# Substitutions in an antibody Fv against a bacterial ferredoxin

The target was a bacterial ferredoxin, a member of a family of small iron–sulfur electron carriers.

Target sequence: MKVWIDQDLCTGDGLCEEIAPDVFTLLDDGLAYVRDKGKTLSDPGGVEGLAVVPAGQEDGTIESAEECPGECIFIEVD

Starting Fv: VH: EVQLQQSGPELVKPGASVKISCKASGYTFTKRLMNWVKQSHGKNLEWIGLISPDAGKTRYNQKFKGKATLTVDKSSRTAYMELLSLTSEDSAVYYCARNKIGIMALDVWGAGTTVTVSS VL: DIQMTQTTSSLSASLGDRVTISCRASQDIRIYLHWYQQKPDGTVNLLIFYTSHLQSGVPSRFSGSGSGTDYSLTISNLEQEDIATYFCQQSYNKLLTFGGGTKLEIK

Backbone model:
Amino acid sequence: MKVWIDQDLCTGDGLCEEIAPDVFTLLDDGLAYVRDKGKTLSDPGGVEGLAVVPAGQEDGTIESAEECPGECIFIEVD
Amino acid sequence: EVQLQQSGPELVKPGASVKISCKASGYTFTKRLMNWVKQSHGKNLEWIGLISPDAGKTRYNQKFKGKATLTVDKSSRTAYMELLSLTSEDSAVYYCARNKIGIMALDVWGAGTTVTVSS
Amino acid sequence: DIQMTQTTSSLSASLGDRVTISCRASQDIRIYLHWYQQKPDGTVNLLIFYTSHLQSGVPSRFSGSGSGTDYSLTISNLEQEDIATYFCQQSYNKLLTFGGGTKLEIK
Repeated sequence: MKVWIDQDLCTGDGLCEEIAPDVFTLLDDGLAYVRDKGKTLSDPGGVEGLAVVPAGQEDGTIESAEECPGECIFIEVD
Repeated sequence: EVQLQQSGPELVKPGASVKISCKASGYTFTKRLMNWVKQSHGKNLEWIGLISPDAGKTRYNQKFKGKATLTVDKSSRTAYMELLSLTSEDSAVYYCARNKIGIMALDVWGAGTTVTVSS
Repeated sequence: DIQMTQTTSSLSASLGDRVTISCRASQDIRIYLHWYQQKPDGTVNLLIFYTSHLQSGVPSRFSGSGSGTDYSLTISNLEQEDIATYFCQQSYNKLLTFGGGTKLEIK
């Protein structure tokens, strides 16, 4: 499972970081970004900031996509 | 059952504007992106743009910037598209369609609204 | 901009046939290819998302494949209800672009 965030749609509400803090983080620009192996993919974000979801974090990633107010979380399934 | 109910056909004059509605039912309106798609007779489908109903954020196909404006009314669970400065090239069927969760594929479509611009 | 090409604009086949509809992207779009069916009355249904995943409620005689720039939709055991126009759509670059469509008729 891989995941990316569309920052143009991001509300910055922090719900994804609360649900799956190992996968998502807010930066000081007020927007959410994905983490890949502990590295924040913010240069650039978006579809080019594509992270591999760690084992055991798949349900939290799906829940974040379902609950995100901006509908800005996008998931690749195998 | 999930439904997108679009407003009825519009017959309009060149230079006018028109506002088309798309009322959602059977799902949480604010949790899915809403898209608009144009279909001209004998032409391909053209994506116009999308709106996030909760935040009101939009993305447009560059071709439709200045032509189309997307809005929502969360209380009535209705998405709107306004088309400005109509010409005969705007005569088409216009669809609203929602995103599948986490995927930019359109899993539920409205029945379409026919707009006819007559000279 | 990413362009999607369906070189076959119309296709005739017999009931029970296997039909393959092609779609080509102007660049690599990885898995971000989806298929739609538009019935003669204008009703549009999502058939396949991410190249090969069947949408819920879609008959298993529909299948999708491809990678890179070349994608196809296959309909096995063609039925009368499959009379429709079929569109591919890409979403790789945050924009949605449709192919020109392939009209399928039963002869």

The site combined strand residues (W4, F74 to E76), a helical stretch (A65 to E67) and neighboring loops. All structures and binding outcomes here were predicted by computation, and none was measured.

Binder residues carry H: or L: for the heavy or light chain, and target residues have no prefix. Numbering is sequential along each chain. Each variant was built on the template, the best design up to that point.

## Variant 1: H:S52G and H:M104L

H:S52 in CDR-H2 only grazed P69 and G70, while H:M104 in CDR-H3 rested against F74. The pair seemed to help predicted binding, and this variant became the template.

H:G52 made no lasting contact, and H:L104 stayed on F74. Elsewhere, H:L50 met L9, L:Y92 met V47, and L:K94 traded its D6 contacts for a hydrogen bond to the G45 backbone. The Fv may have settled more snugly, though neither substitution could be credited alone.

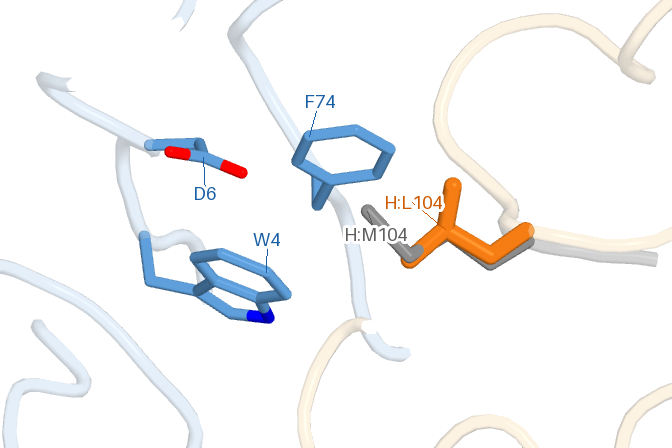
H:M104L beside W4, D6 and F74, with the old side chain gray, the new one orange and target residues blue. In every panel, a dashed line is a polar contact in that particular model; the text follows the consensus of the predictions, so the two can differ.

## Variant 2: H:D54Y and L:Y92L

H:D54 in CDR-H2 lay against P69, and L:Y92 in CDR-L3 against V47. The modelling suggested no real difference in affinity, so the template stayed.

H:Y54 reached T11 as well as P69, and L:L92 still covered V47. Both positions may be tolerant, unless opposing effects cancelled.

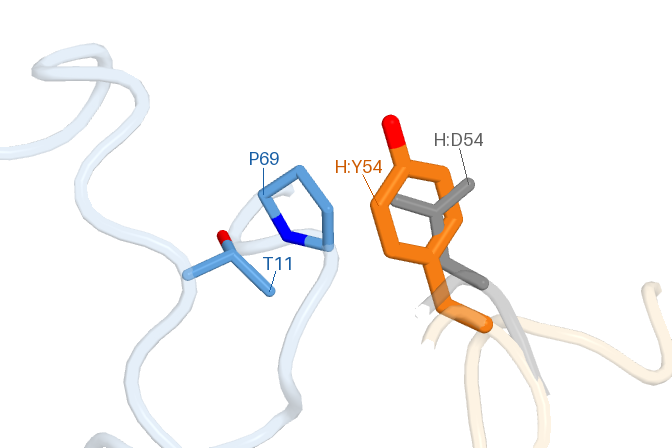
H:D54Y with T11 and P69.

## Variant 3: L:Y50E

L:Y50 in CDR-L2 hydrogen-bonded to the I75 backbone and lay along I75, E76 and V77. Relative to the template, glutamate made a better predicted binder and was carried forward.

L:E50 touched E76 and hydrogen-bonded to the V77 backbone, as L:H53 now did too. L:K94 returned from G45 to its D6 salt bridge. An acid beside E76 might seem unpromising, but a carboxylate readily accepts backbone hydrogen bonds, which perhaps outweighed the repulsion.

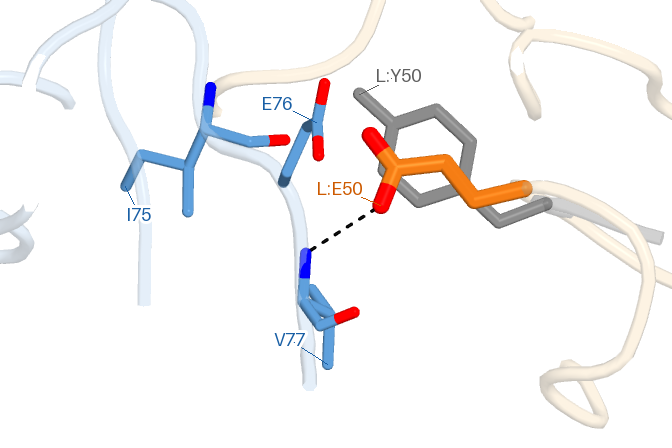
L:Y50E with I75, E76 and V77.

## Variant 4: L:Y32R

L:Y32 in CDR-L1 hydrogen-bonded to W4 and E76 and leaned on the latter. With arginine, the Fv was predicted to bind worse, and the template was kept.

L:R32 lay against both residues and formed a salt bridge with E76. In this setting, the new ion pair may not have repaid the loss of the rigid ring and its hydrogen bond to W4.

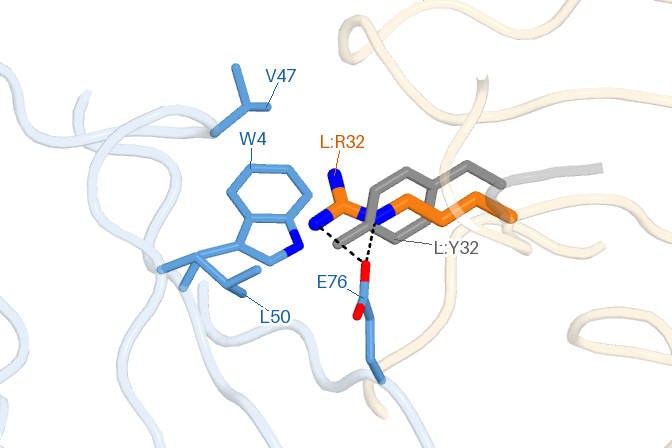
L:Y32R among W4, V47, L50 and E76 of the target.

## Variant 5: H:G102S, H:L104P and L:F49I

H:G102 in CDR-H3 shared a backbone-to-backbone hydrogen bond with I75, H:L104 contacted W4 and F74, and framework residue L:F49 brushed V77. Together, the substitutions appeared to hurt computed binding and were dropped.

H:S102 kept the backbone bond, and L:I49 remained marginal. H:P104 lost W4, as did L:K94, while H:I101 left A65 and L:H53 lost its V77 bond. Proline restricts the backbone and may have distorted CDR-H3, but its effect was not isolated.

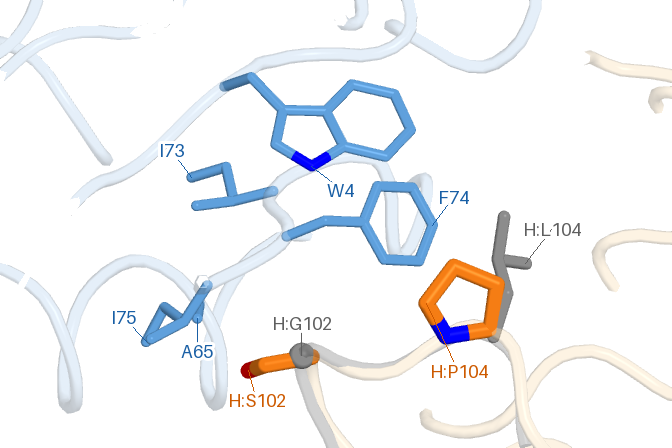
H:G102S and H:L104P with W4, A65, F74 and I75.

## Variant 6: H:K31N, H:G102D and L:R30L

H:K31 in CDR-H1 formed a salt bridge with E67, and H:G102 bonded to I75. L:R30 in CDR-L1 paired with E76, close to the like charge of K2. The prediction pointed to a large loss in affinity, leaving the template unchanged.

The complex could not be modelled reliably. Removing two salt bridges while adding an acid plausibly suited this acidic surface poorly.

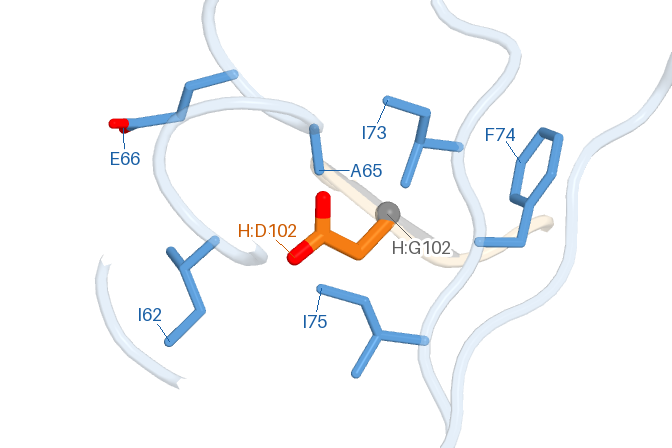
H:G102D laid onto the earlier design's pose, near A65, E66, F74 and I75.

## Variant 7: H:L33S, H:I103S and L:Y32F

H:L33 in CDR-H1 sat against L9 and E71, H:I103 in CDR-H3 skimmed F74, I75 and V77, and L:Y32 hydrogen-bonded to W4 and E76. Compared with the template, this was a far poorer predicted binder, and it was set aside.

No dependable placement emerged. The serines removed hydrophobic surface and phenylalanine removed a hydroxyl, and any of these losses could have mattered.

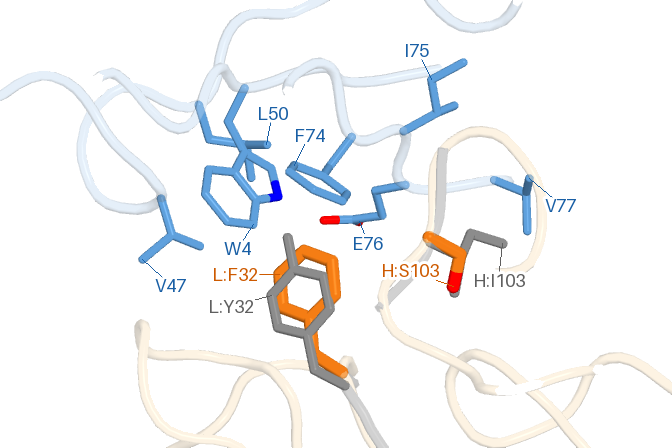
L:Y32F and H:I103S with W4, F74, I75, E76 and V77.

## Variant 8: H:R59K

H:R59 in CDR-H2 formed salt bridges with D6 and D8. Lysine made the Fv bind worse in the prediction, so arginine stayed.

H:K59 kept D6 and touched L9 but lost D8. Arginine's broad guanidinium group probably spanned the neighboring carboxylates better than a single amine could.

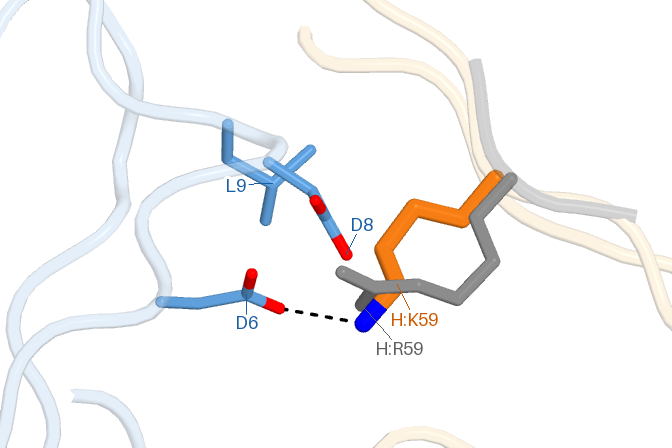
H:R59K with D6, D8 and L9.

## Variant 9: L:Y32R, L:F49W and L:Y92M

L:Y32 bonded to W4 and E76, whereas L:F49 and L:Y92 made only glancing contact with V77 and V47, respectively. The combination seemed to improve predicted binding and became the template.

L:W49 now pressed on V77, and L:M92 on V47. L:R32 contacted W4, paired with E76 and hydrogen-bonded to the G46 backbone. H:I103 gained contact with I75, and L:R30 with target L50, although L:K94 lost its D6 salt bridge. Since L:Y32R alone had been unfavorable, the gain probably depended on one or both of its hydrophobic companions.

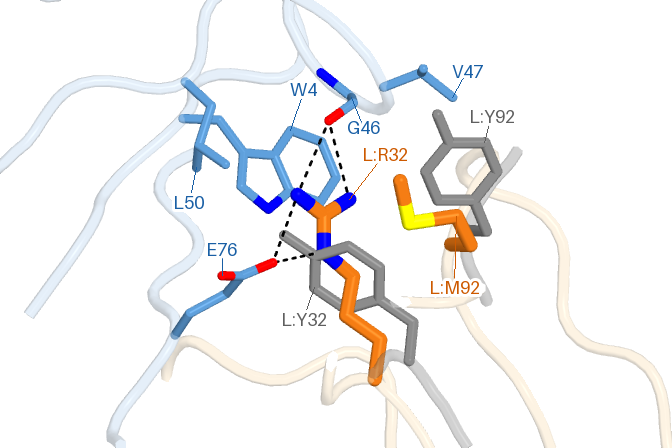
L:Y32R and L:Y92M with W4, G46, V47 and E76.

## Variant 10: H:L104F and L:R30T

H:L104 lay against W4 and F74, while L:R30 touched target L50 and paired with E76 near K2. The computed result was a probable loss in affinity, and neither substitution was kept.

H:F104 retained both aromatic partners, but L:T30 offered E76 only a hydrogen bond. Contacts elsewhere with L9, V77 and G46 disappeared. The missing salt bridge or the bulkier ring could have been responsible.

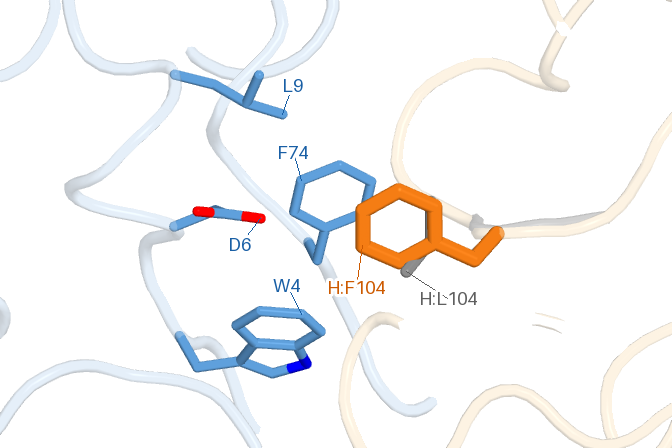
H:L104F with W4, D6, L9 and F74.

## Variant 11: H:T30N and H:L104D

H:T30 in CDR-H1 scarcely reached P69 and E71, and H:L104 contacted W4 and F74. The variant was predicted to be about equivalent to the template, which remained in place.

H:N30 stayed peripheral, and H:D104 kept only F74. Among other shifts, L:K94 regained its D6 salt bridge, while H:R59 lost D8 and H:K57 lost its bond to the C10 backbone. The contacts did not clearly explain why an acid was tolerated here.

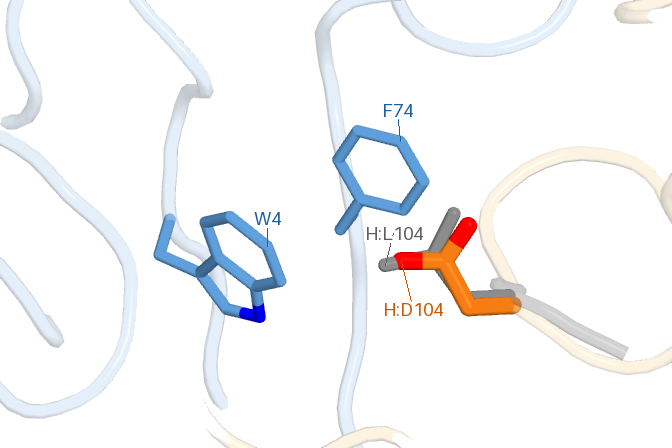
H:L104D with W4 and F74.

## Variant 12: L:W49F

L:W49 rested on V77, and this substitution restored the original framework residue. The Fv was predicted to bind far worse, so tryptophan was retained.

L:F49 had no stable contact, and packing was also lost between H:I103 and I75, L:I31 and V77, and L:R32 and E76. The larger indole probably both reached V77 and supported the neighboring loops. This single reversion showed how much the template relied on L:W49.

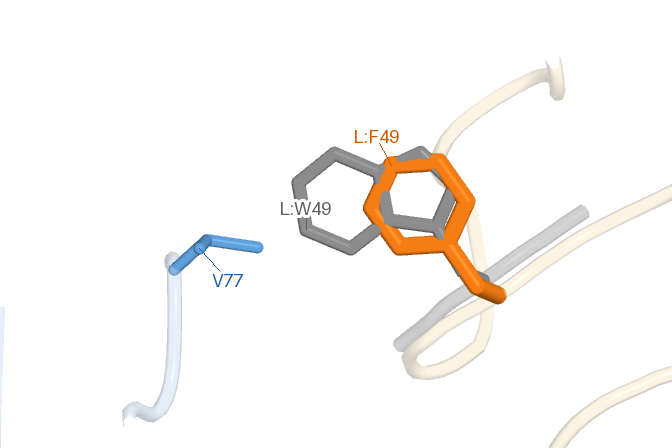
L:W49F with V77.

## Variant 13: H:G102K and L:E50Q

H:G102 bonded to the I75 backbone, while L:E50 touched E76 and bonded to the V77 backbone. The pair appeared to hurt predicted binding severely and was discarded.

There was no trustworthy model of the complex. Lysine may have crowded a close backbone approach, but the glutamine's share was unknown.

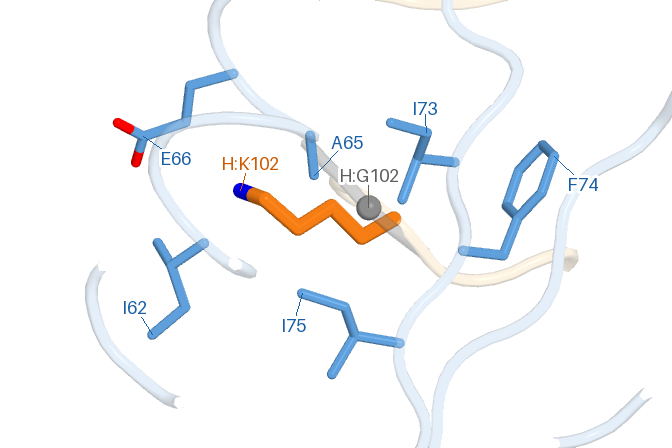
H:G102K near A65, E66, F74 and I75.

## Variant 14: L:R30F and L:R32L

Both arginines formed salt bridges with E76; L:R30 also touched target L50, and L:R32 reached W4 and G46. The expected effect was a large drop in affinity, and the template stood.

The Fv could not be placed with confidence. Two nonpolar side chains presumably deprived E76 of its charged partners.

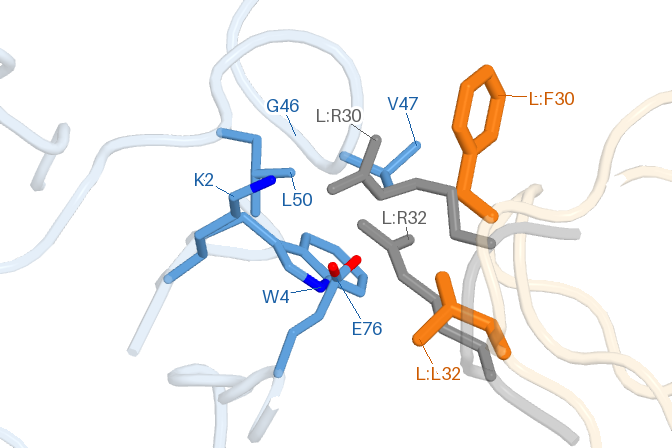
L:R30F and L:R32L with target K2, W4, G46, L50 and E76.

## Variant 15: H:L33W and H:L104F

H:L33 contacted L9, E71 and F74, and H:L104 contacted W4 and F74. Against the template, this was a much poorer predicted binder and was not adopted.

H:W33 added contacts with G70 and C72, including a hydrogen bond to the G70 backbone. However, H:F104 lost W4, and the light chain lost contacts with G45, G46 and V47 while regaining the D6 salt bridge. The two larger rings may have levered the Fv away from the G45 to V47 loop.

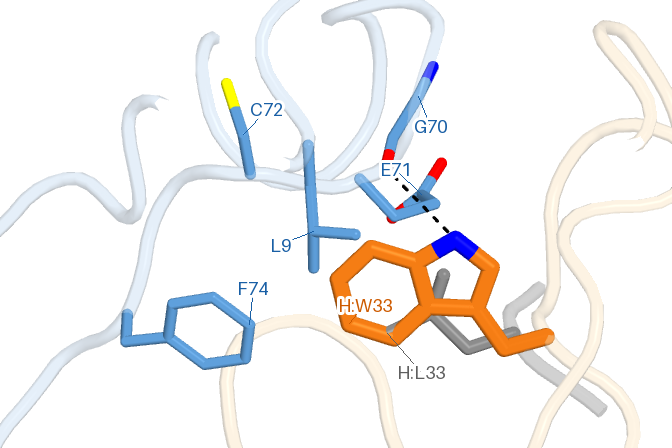
H:L33W with L9, G70, E71, C72 and F74.

## The resulting design

Variant 9 was the best overall and was predicted to bind far better than the start, with a confidently modelled interface. It carried H:S52G, H:M104L, L:Y32R, L:F49W, L:Y50E and L:Y92M.

Its sequence: VH: EVQLQQSGPELVKPGASVKISCKASGYTFTKRLMNWVKQSHGKNLEWIGLIGPDAGKTRYNQKFKGKATLTVDKSSRTAYMELLSLTSEDSAVYYCARNKIGILALDVWGAGTTVTVSS VL: DIQMTQTTSSLSASLGDRVTISCRASQDIRIRLHWYQQKPDGTVNLLIWETSHLQSGVPSRFSGSGSGTDYSLTISNLEQEDIATYFCQQSMNKLLTFGGGTKLEIK

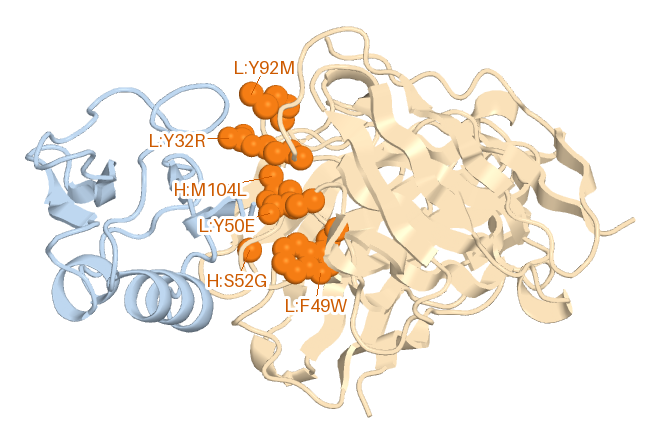
The whole complex, with the target pale blue, the binder pale orange and side chains that differ from the start as orange spheres.

## What this target wants from a binder

The predictions favored close engagement of I75 to V77, with tryptophan at L:49 against V77 and glutamate at L:50 bonding to its backbone. Single substitutions supported both choices. Glycine at H:102 also seemed preferred, although it was never replaced alone.

They also favored positive side chains facing the target's acids: H:R59 at D6 and D8, where lysine fell short, and, on less direct evidence, H:K31 at E67 and L:R30 at E76. L:R32 was part of a gain only alongside L:W49 and L:M92.

Aliphatic side chains at H:33, H:50, H:101, H:103 and L:92 supplied much of the remaining packing. H:L104 covered W4 and F74, though one variant tolerated aspartate there. The predictions disfavored combinations that stripped basic residues, put charge at H:102 or proline at H:104, or crowded H:33 and H:104 with aromatic rings. Extra contacts at one position were no guarantee of a better predicted fit overall.